Mutating a helical minibinder against an archaeal RNase P protein

The target is ribonuclease P protein component 2, from Archaea.

Target sequence: MKKLPPALRKRKRYIAFEIIAIKKINSKDLIVAIRESLLSLFGDYFSADAEIWLEYFNGRQGILRCNHTALNKVKIALTLVGKVKDCKVIPLILGVSGTIKKCKRKYLRGVGNASSSNRI

Starting binder sequence: DEREEFIEFLKENLKVVKKLYEKKVKEYKEKKENGEEEEEEIEEDIADIKFQYNLYKILLEILERN

Predicted starting complex, target first:
């Protein structure tokens, strides 16, 4: 069975995160800030290659997609965002997974499955 | 000065992240004592907040060295 060369196989990773701020943050403003951070730190080529996408964001918690090869640099770029549209923010990485469902279930409070386990 | 502003950003964020990291470690130790999770799963669950904490700490150490 013939497989794509390793350099052509791109898997996705999903970063669960929270934004601490005095108000809820607009999702379009947030992704702009993240893209600007990534560009500023790592340049045009890598920023495009990372293929970041905001999969979910409710104004406080969210899921940021990226290519698996870009994961560490995207985590760095996200954690160094200090402002979104003049609103001071503190980004927190909650966890990383290979699927959106696991990301929501394991790392986001009140999103995904209801469970009687250790959430109390 | 941009450097000073960045140092203050790191200090503020490190305080918040340190508290969250310590809370997560405590929660996982309690789960381990109850026998519900394996050591590898516990380490995987806190690895990302630990990454963030270490990043801020290392950057502060570099910037404040001078």
């Amino acid at each position: 069975m013939k497989k794509l060369p390793p350099a052509l196989r791109k898997r996705k990773r999903y970063i669960a995160f929270e934004i601490i701020a005095i108000k809820k943050i607009n999702s379009k403003d947030l992704i702009v800030a993240i893209r600007e951070s990534l560009l500023s730190l790592f340049g045009d080529y890598f920023s495009a290659d990372a293929e970041i996408w905001l999969e979910y964001f409710n104004g406080r918690q969210g899921i940021l997609r990226c290519n698996h090869t870009a994961l560490n640099k995207v985590k760095i770029a996200l954690t160094l965002v200090g402002k979104v549209k003049d609103c001071k923010v503190i980004p927190l990485i909650l966890g990383v997974s290979g699927t959106i469902k696991k990301c929501k279930r394991k790392y986001l409070r009140g999103v995904g499955n209801a469970s009687s386990s250790n959430r109390i | 000065d941009e450097r000073e502003e960045f140092i203050e950003f790191l200090k503020e964020n490190l305080k918040v992240v340190k508290k969250l990291y310590e809370k997560k470690v405590k929660e996982y130790k309690e789960k381990k004592e109850n026998g519900e999770e394996e050591e590898e799963e516990i380490e995987e669950d806190i690895a990302d907040i630990k990454f963030q904490y270490n990043l801020y700490k290392i950057l502060l150490e570099i910037l404040e060295r001078n």

All structures here are generated by a model, and the effects on binding are predicted from those interfaces rather than measured.

1. We begin with F to M at position 51, in the binder's second helix. Computed binding goes down. F51 rests against the target's K75 and I76, while methionine finds no lasting contact. Binder residues Q52 and L55 add some packing nearby, apparently too little to replace the ring. We keep the starting design.

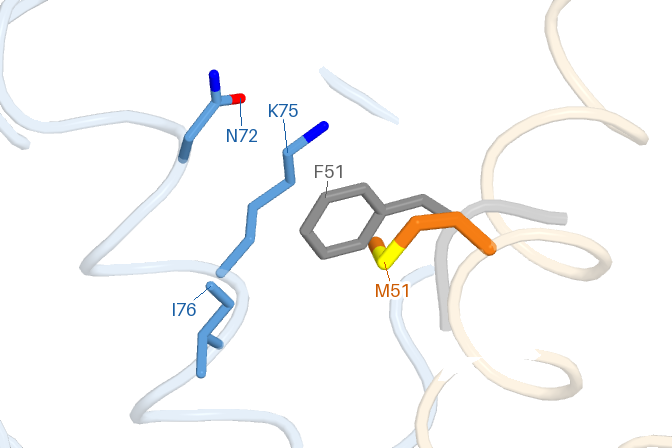
F to M at position 51 beside target N72, K75 and I76, with the old side chain gray, the new one orange and target residues blue. These views use one predicted model apiece and draw its polar contacts as dashes; the text follows the consensus of the predictions, so the two can differ.

2. Next come F to L at position 9, E to M at 41 and D to E at 48. Predicted binding is sharply reduced, and the model cannot place the binder reliably. Beforehand, F9 in the first helix covers target L80, V81 and G82. E41 grazes target K106, and D48 forms a salt bridge with target K75 while touching I93 and the V96 backbone. Any of these mutations could be responsible.

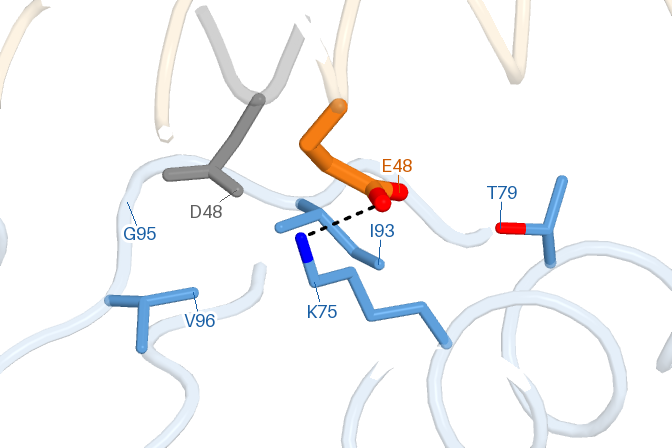
D to E at position 48, with target K75, T79, I93, G95 and V96.

3. This step pairs D to G at position 48 with I to L at 49. The predicted effect is strongly negative, again without a dependable pose. I49 only brushes target I93, so suspicion falls on glycine, which cannot pair with target K75 and tends to loosen helices.

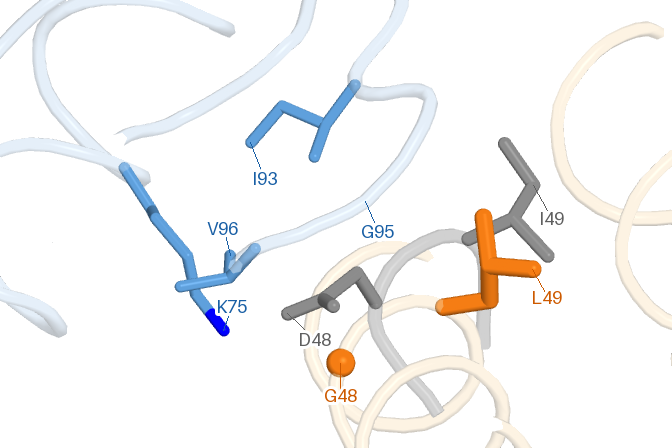
D to G at position 48 and I to L at 49, with target K75, I93, G95 and V96.

4. In the first helix, we change L to Y at position 20. Computed binding goes up substantially. Leucine touches only L92 on the target's strand, whereas tyrosine reaches both L92 and L94, and binder V17 now meets L92 too. The larger ring probably covers this hydrophobic surface more fully. This becomes the best design so far.

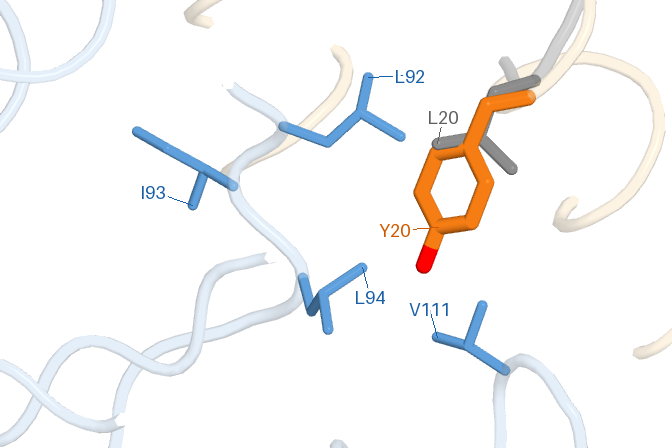
L to Y at position 20, with target L92, I93, L94 and V111.

5. Now we make N to S at position 13, E to N at 37 in the binder's loop, and E to D at 41. The variant outperforms the best design so far in silico, and we carry all three forward. Serine touches target I90 more lightly than asparagine did, and positions 37 and 41 have no stable contact before or after. Binder F9 gains target P91 and binder L55 gains target L80, while other contacts disappear, including the salt bridge from binder E12 to target K88. No single mutation can take the credit.

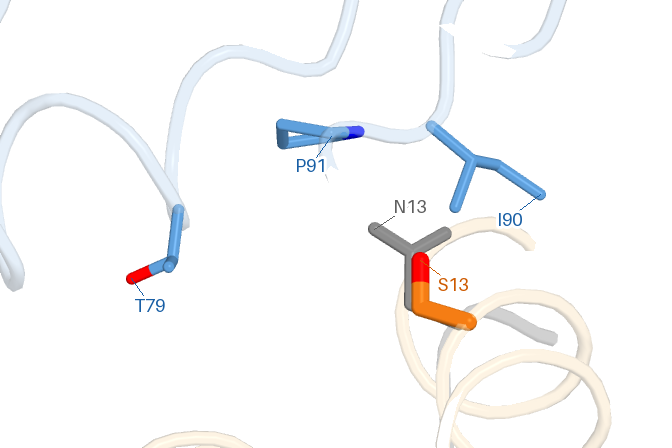
N to S at position 13, with target T79, I90 and P91.

6. Take F to G at position 9 with D to W at 45. Predicted binding is greatly reduced, and no reliable complex emerges. Glycine removes the ring lying on target L80, V81, G82 and P91. Tryptophan replaces a carboxylate that pairs with target K106 and hydrogen bonds to Y107. Either loss could be costly.

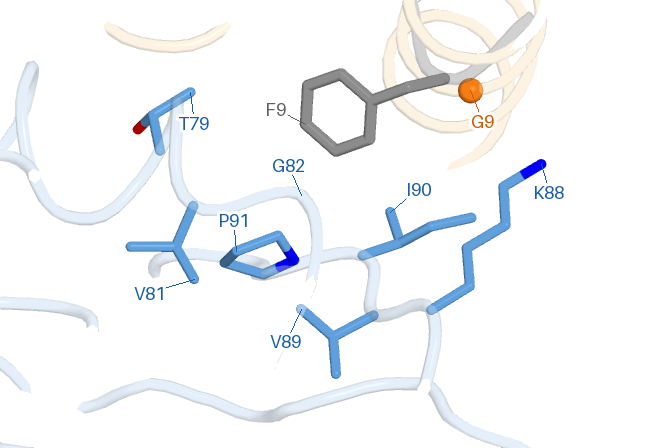
F to G at position 9, with target T79, V81, G82 and K88 through P91.

7. Here we have F to Y at position 6, E to F at 12 and L to I at 59. Computed binding goes down steeply. Position 6 loses its faint touch on target L80, though F12 packs against target I90 and I59 retains L80. Meanwhile, binder F9 lets go of target L80, V81 and P91, which may outweigh the contacts that F12 and binder Q52 gain.

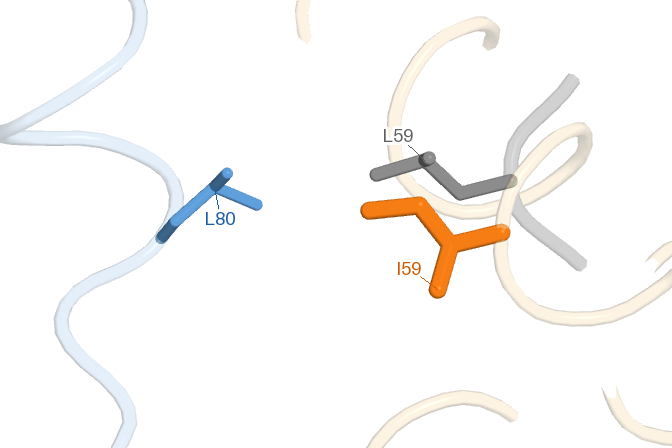
L to I at position 59, with target L80.

8. The mutations are E to I at position 8, S to M at 13 and Y to Q at 56. The result underperforms badly in silico, with its placement uncertain. E8 and S13 only skim target K88 and I90, respectively. Y56, in the second helix, packs against target T79 and L80 and hydrogen bonds to the T79 backbone. Losing that ring is a plausible cause, though not an isolated one.

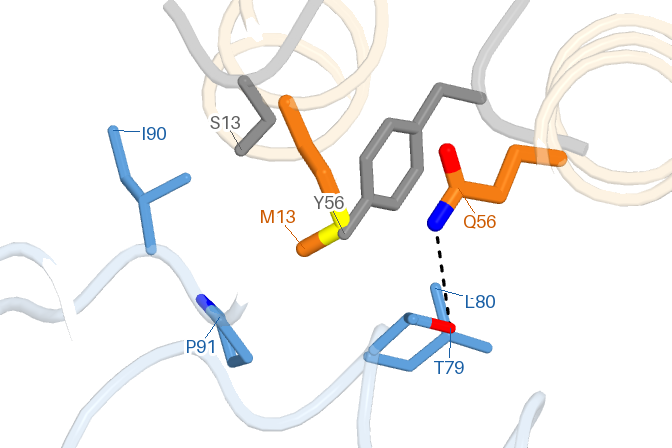
Y to Q at position 56 and S to M at 13, with target T79, L80, I90 and P91.

9. We try S to E at position 13, D to K at 45 and D to S at 48. The predicted effect is heavily negative, and the pose is unresolved. The aspartates that pair with target K106 and K75 are gone. Lysine may also repel K106, and glutamate brings a charge near the target's nonpolar I90.

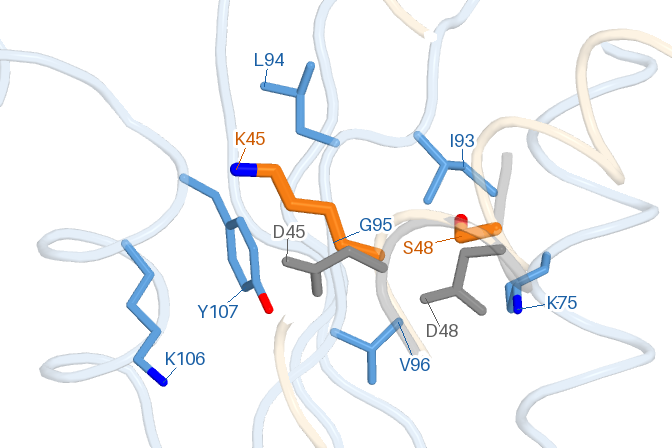
D to K at position 45 and D to S at 48, with target K75, I93 through V96, K106 and Y107.

10. This step is Y to W at position 56 alone. Computed binding goes down a long way, and the model settles on no trustworthy arrangement. The bulkier ring may not fit where tyrosine meets target T79 and L80, at least with the surrounding binder residues as they are.

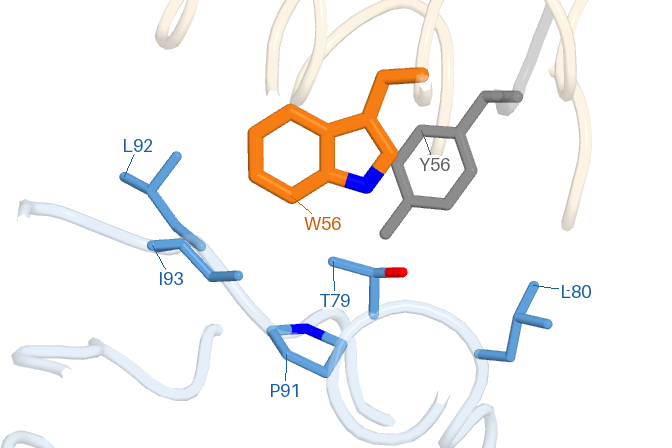
Y to W at position 56, with target T79, L80, P91, L92 and I93.

11. Consider D to N at position 48. Predicted binding is essentially unchanged. The salt bridge to target K75 becomes a hydrogen bond, suggesting that a polar partner of this size is enough even without the charge. With nothing gained, D48 stays.

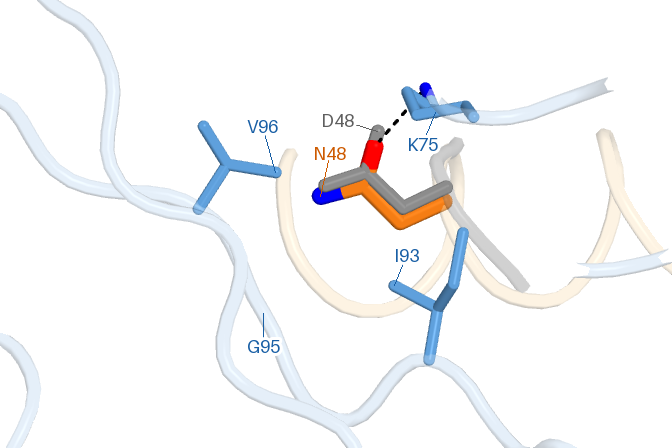
D to N at position 48, with target K75, I93, G95 and V96.

12. Then comes F to W at position 9. Computed binding stays about level. Tryptophan keeps target L80, G82 and P91, trades V81 for K88, and hydrogen bonds to the V89 backbone. Binder E12 also recovers its salt bridge to target K88. The site seems to accept either ring, and we keep F9.

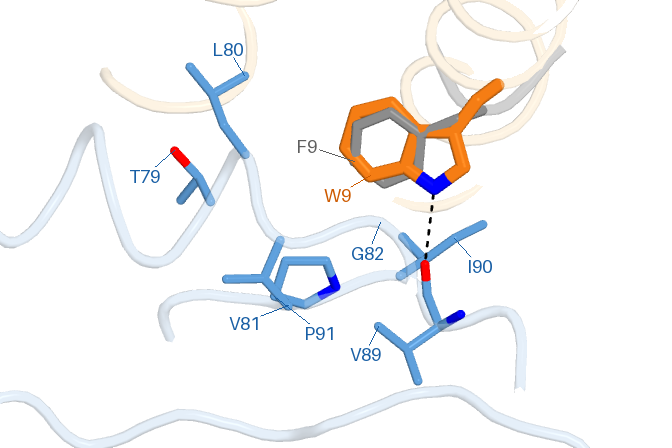
F to W at position 9, with target T79 through G82 and V89 through P91.

13. We combine Y to F at position 20 with L to H at 59. Predicted binding is reduced. Phenylalanine still covers target L92 and L94, but the more polar histidine hardly reaches target L80, and binder D45 loses its salt bridge to target K106. Those losses may explain the drop, though the missing tyrosine hydroxyl could also matter.

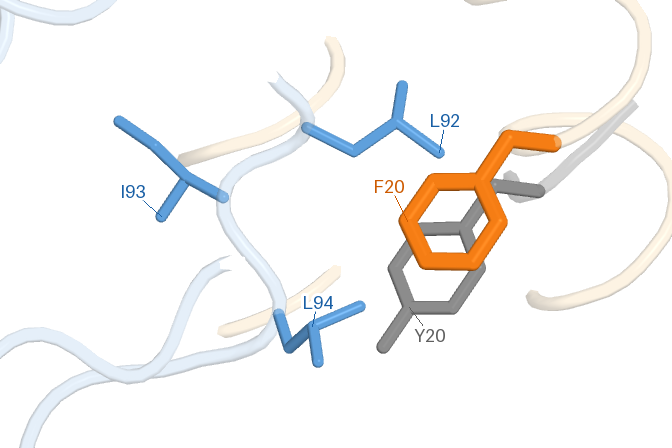
Y to F at position 20, with target L92, I93 and L94.

14. Now it is S to M at position 13, D to W at 45 and D to E at 48. In silico, this variant underperforms by a wide margin. M13 packs against target I90, and E48 keeps the bridge to target K75 while adding I93. But W45 gives up target K106 and Y107 for a glancing touch on L94, and binder Y20 loses L94. Position 45 is a likely culprit, even though binder E44 takes over the pairing with K106.

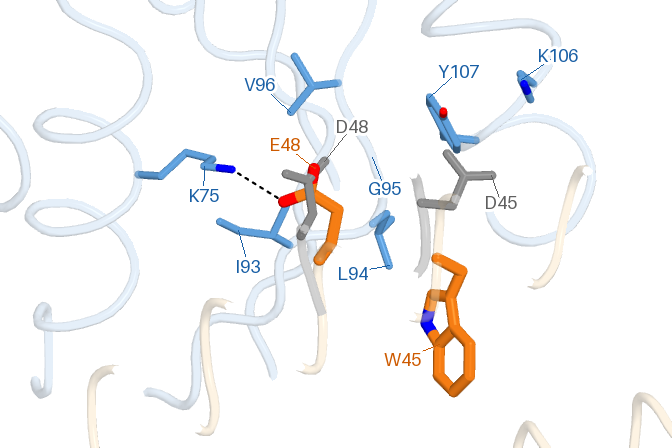
D to E at position 48 and D to W at 45, with target K75, I93 through V96, K106 and Y107.

15. This step joins F to M at position 51 and Y to W at 56. Computed binding goes up, and the pair enters the best design so far. The binder shifts: M51 only grazes target K75 and T79, while W56 keeps the packing and backbone hydrogen bond at T79 and swaps L80 for I90 and P91. Binder F9 leaves target L80, V81 and G82 and gains A21, while binder F6 moves onto target G82 and K88. Each mutation was unfavorable alone, although M51 was tested in the starting design. Perhaps the flexible methionine permits a pose that accommodates tryptophan.

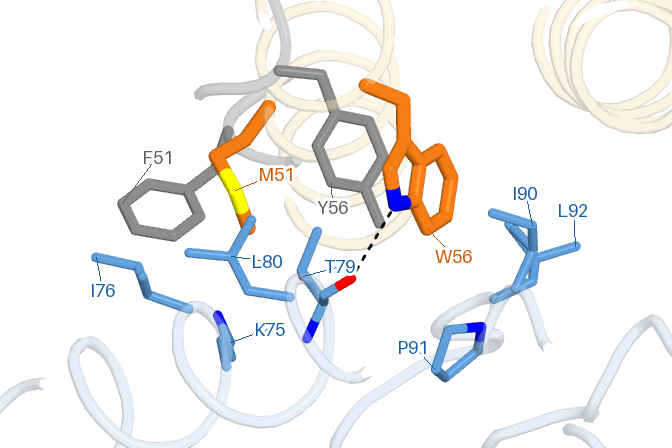
Y to W at position 56 and F to M at 51, with target K75, I76, T79, L80 and I90 through L92.

16. Our mutations are F to W at position 9 and L to I at 14. The predicted effect is roughly neutral. The binder moves again, with W9 returning to target L80, V81 and G82 and bonding to the V89 backbone, while binder F6 loses target G82 and K88. Position 14 has no persistent contact either way. Gains and losses seem to balance, so we adopt neither mutation.

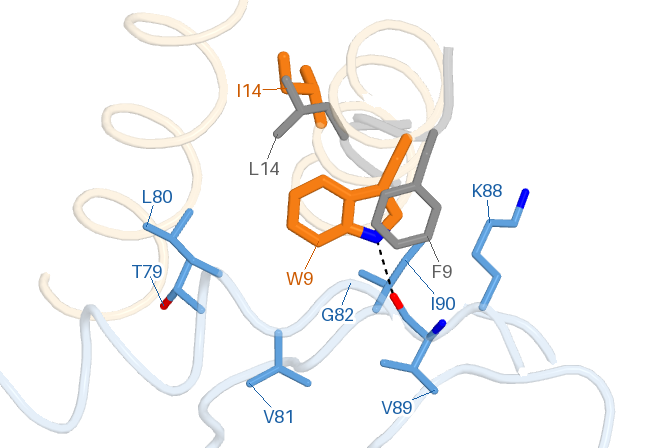
F to W at position 9 and L to I at 14, with the old binder laid onto the new pose beside target T79 through G82 and K88 through I90.

17. Next are K to H at position 23, K to P at 24 and W to I at 56. Predicted binding is much reduced, and the pose shifts. I56 still touches target T79 but loses the backbone hydrogen bond, I90 and P91. Position 23 loses a marginal contact with target N118. Position 24 stays off the interface, but proline could disrupt the first helix, so isoleucine may not be solely responsible.

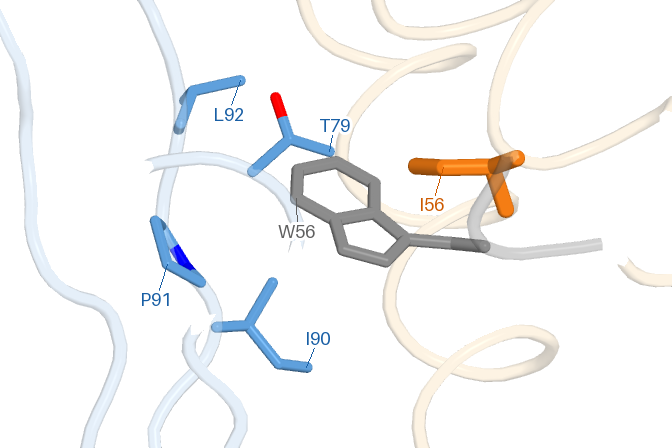
W to I at position 56, with target T79, I90, P91 and L92.

18. We change E to D at position 22, in the first helix. Computed binding goes down markedly. Neither residue holds a contact with the target, yet the binder shifts, with its F6 losing target G82 and its F9 losing target K88. Local contacts do not explain this, although aspartate's weaker preference for helices might contribute.

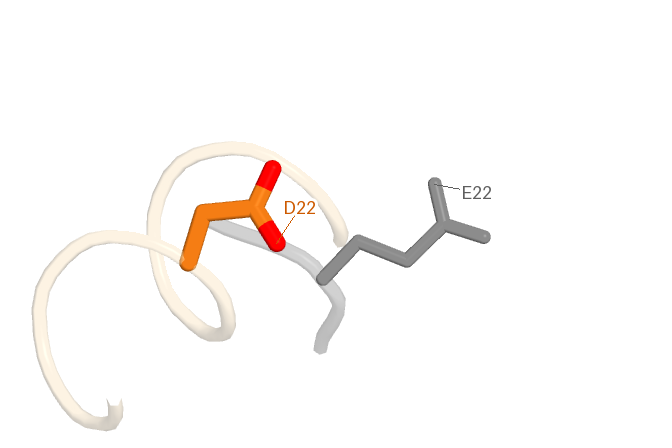
E to D at position 22, with no target residue close enough to be drawn.

The best design overall comes from step 15 and carries S13, Y20, N37, D41, M51 and W56. Its predicted binding is greatly improved over the start, and its interface is modelled with confidence.

Final binder sequence: DEREEFIEFLKESLKVVKKYYEKKVKEYKEKKENGENEEEDIEEDIADIKMQYNLWKILLEILERN

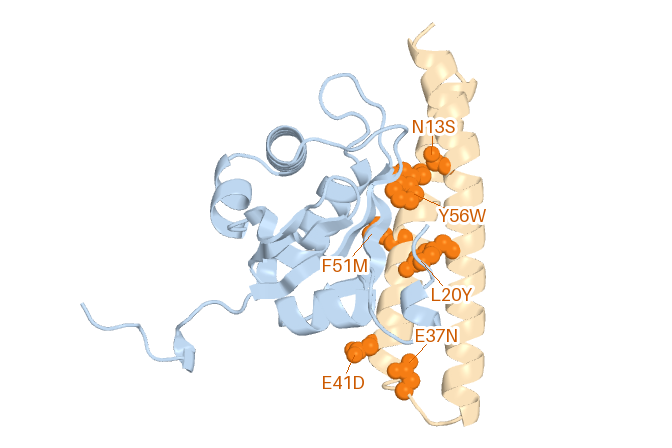
The whole final complex, with the target pale blue, the binder pale orange and side chains that differ from the start as orange spheres.

So what does this target want? The predictions favor hydrophobic cover along its strand from I90 to L94, supplied by the binder's first helix. Tyrosine at position 20, spanning target L92 and L94, is the clearest single gain. Position 9 does well with phenylalanine or tryptophan near target K88 and V89, with binder F6, L10, S13 and V17 completing that face.

On the second helix, the predictions favor an aromatic hydrogen bond donor at position 56, against target T79. Tyrosine works alongside F51, while tryptophan succeeds only with M51. Binder Q52 is never mutated, but its hydrogen bonds to the target's P91 and I93 backbone appear in both the starting and final designs.

The target's lysines appear to want acidic or polar partners. In the final model, binder D41 pairs with target K102 and K106, D45 bonds to target Y107, and D48 pairs with target K75, where asparagine also serves.

The predictions disfavor variants that remove the ring at 9 or 56, put tryptophan or lysine at 45, or shrink 48 to glycine or serine, though all that evidence comes from combined mutations. They also disfavor aspartate at 22, so preserve the helices even away from the interface, and judge positions 51 and 56 together.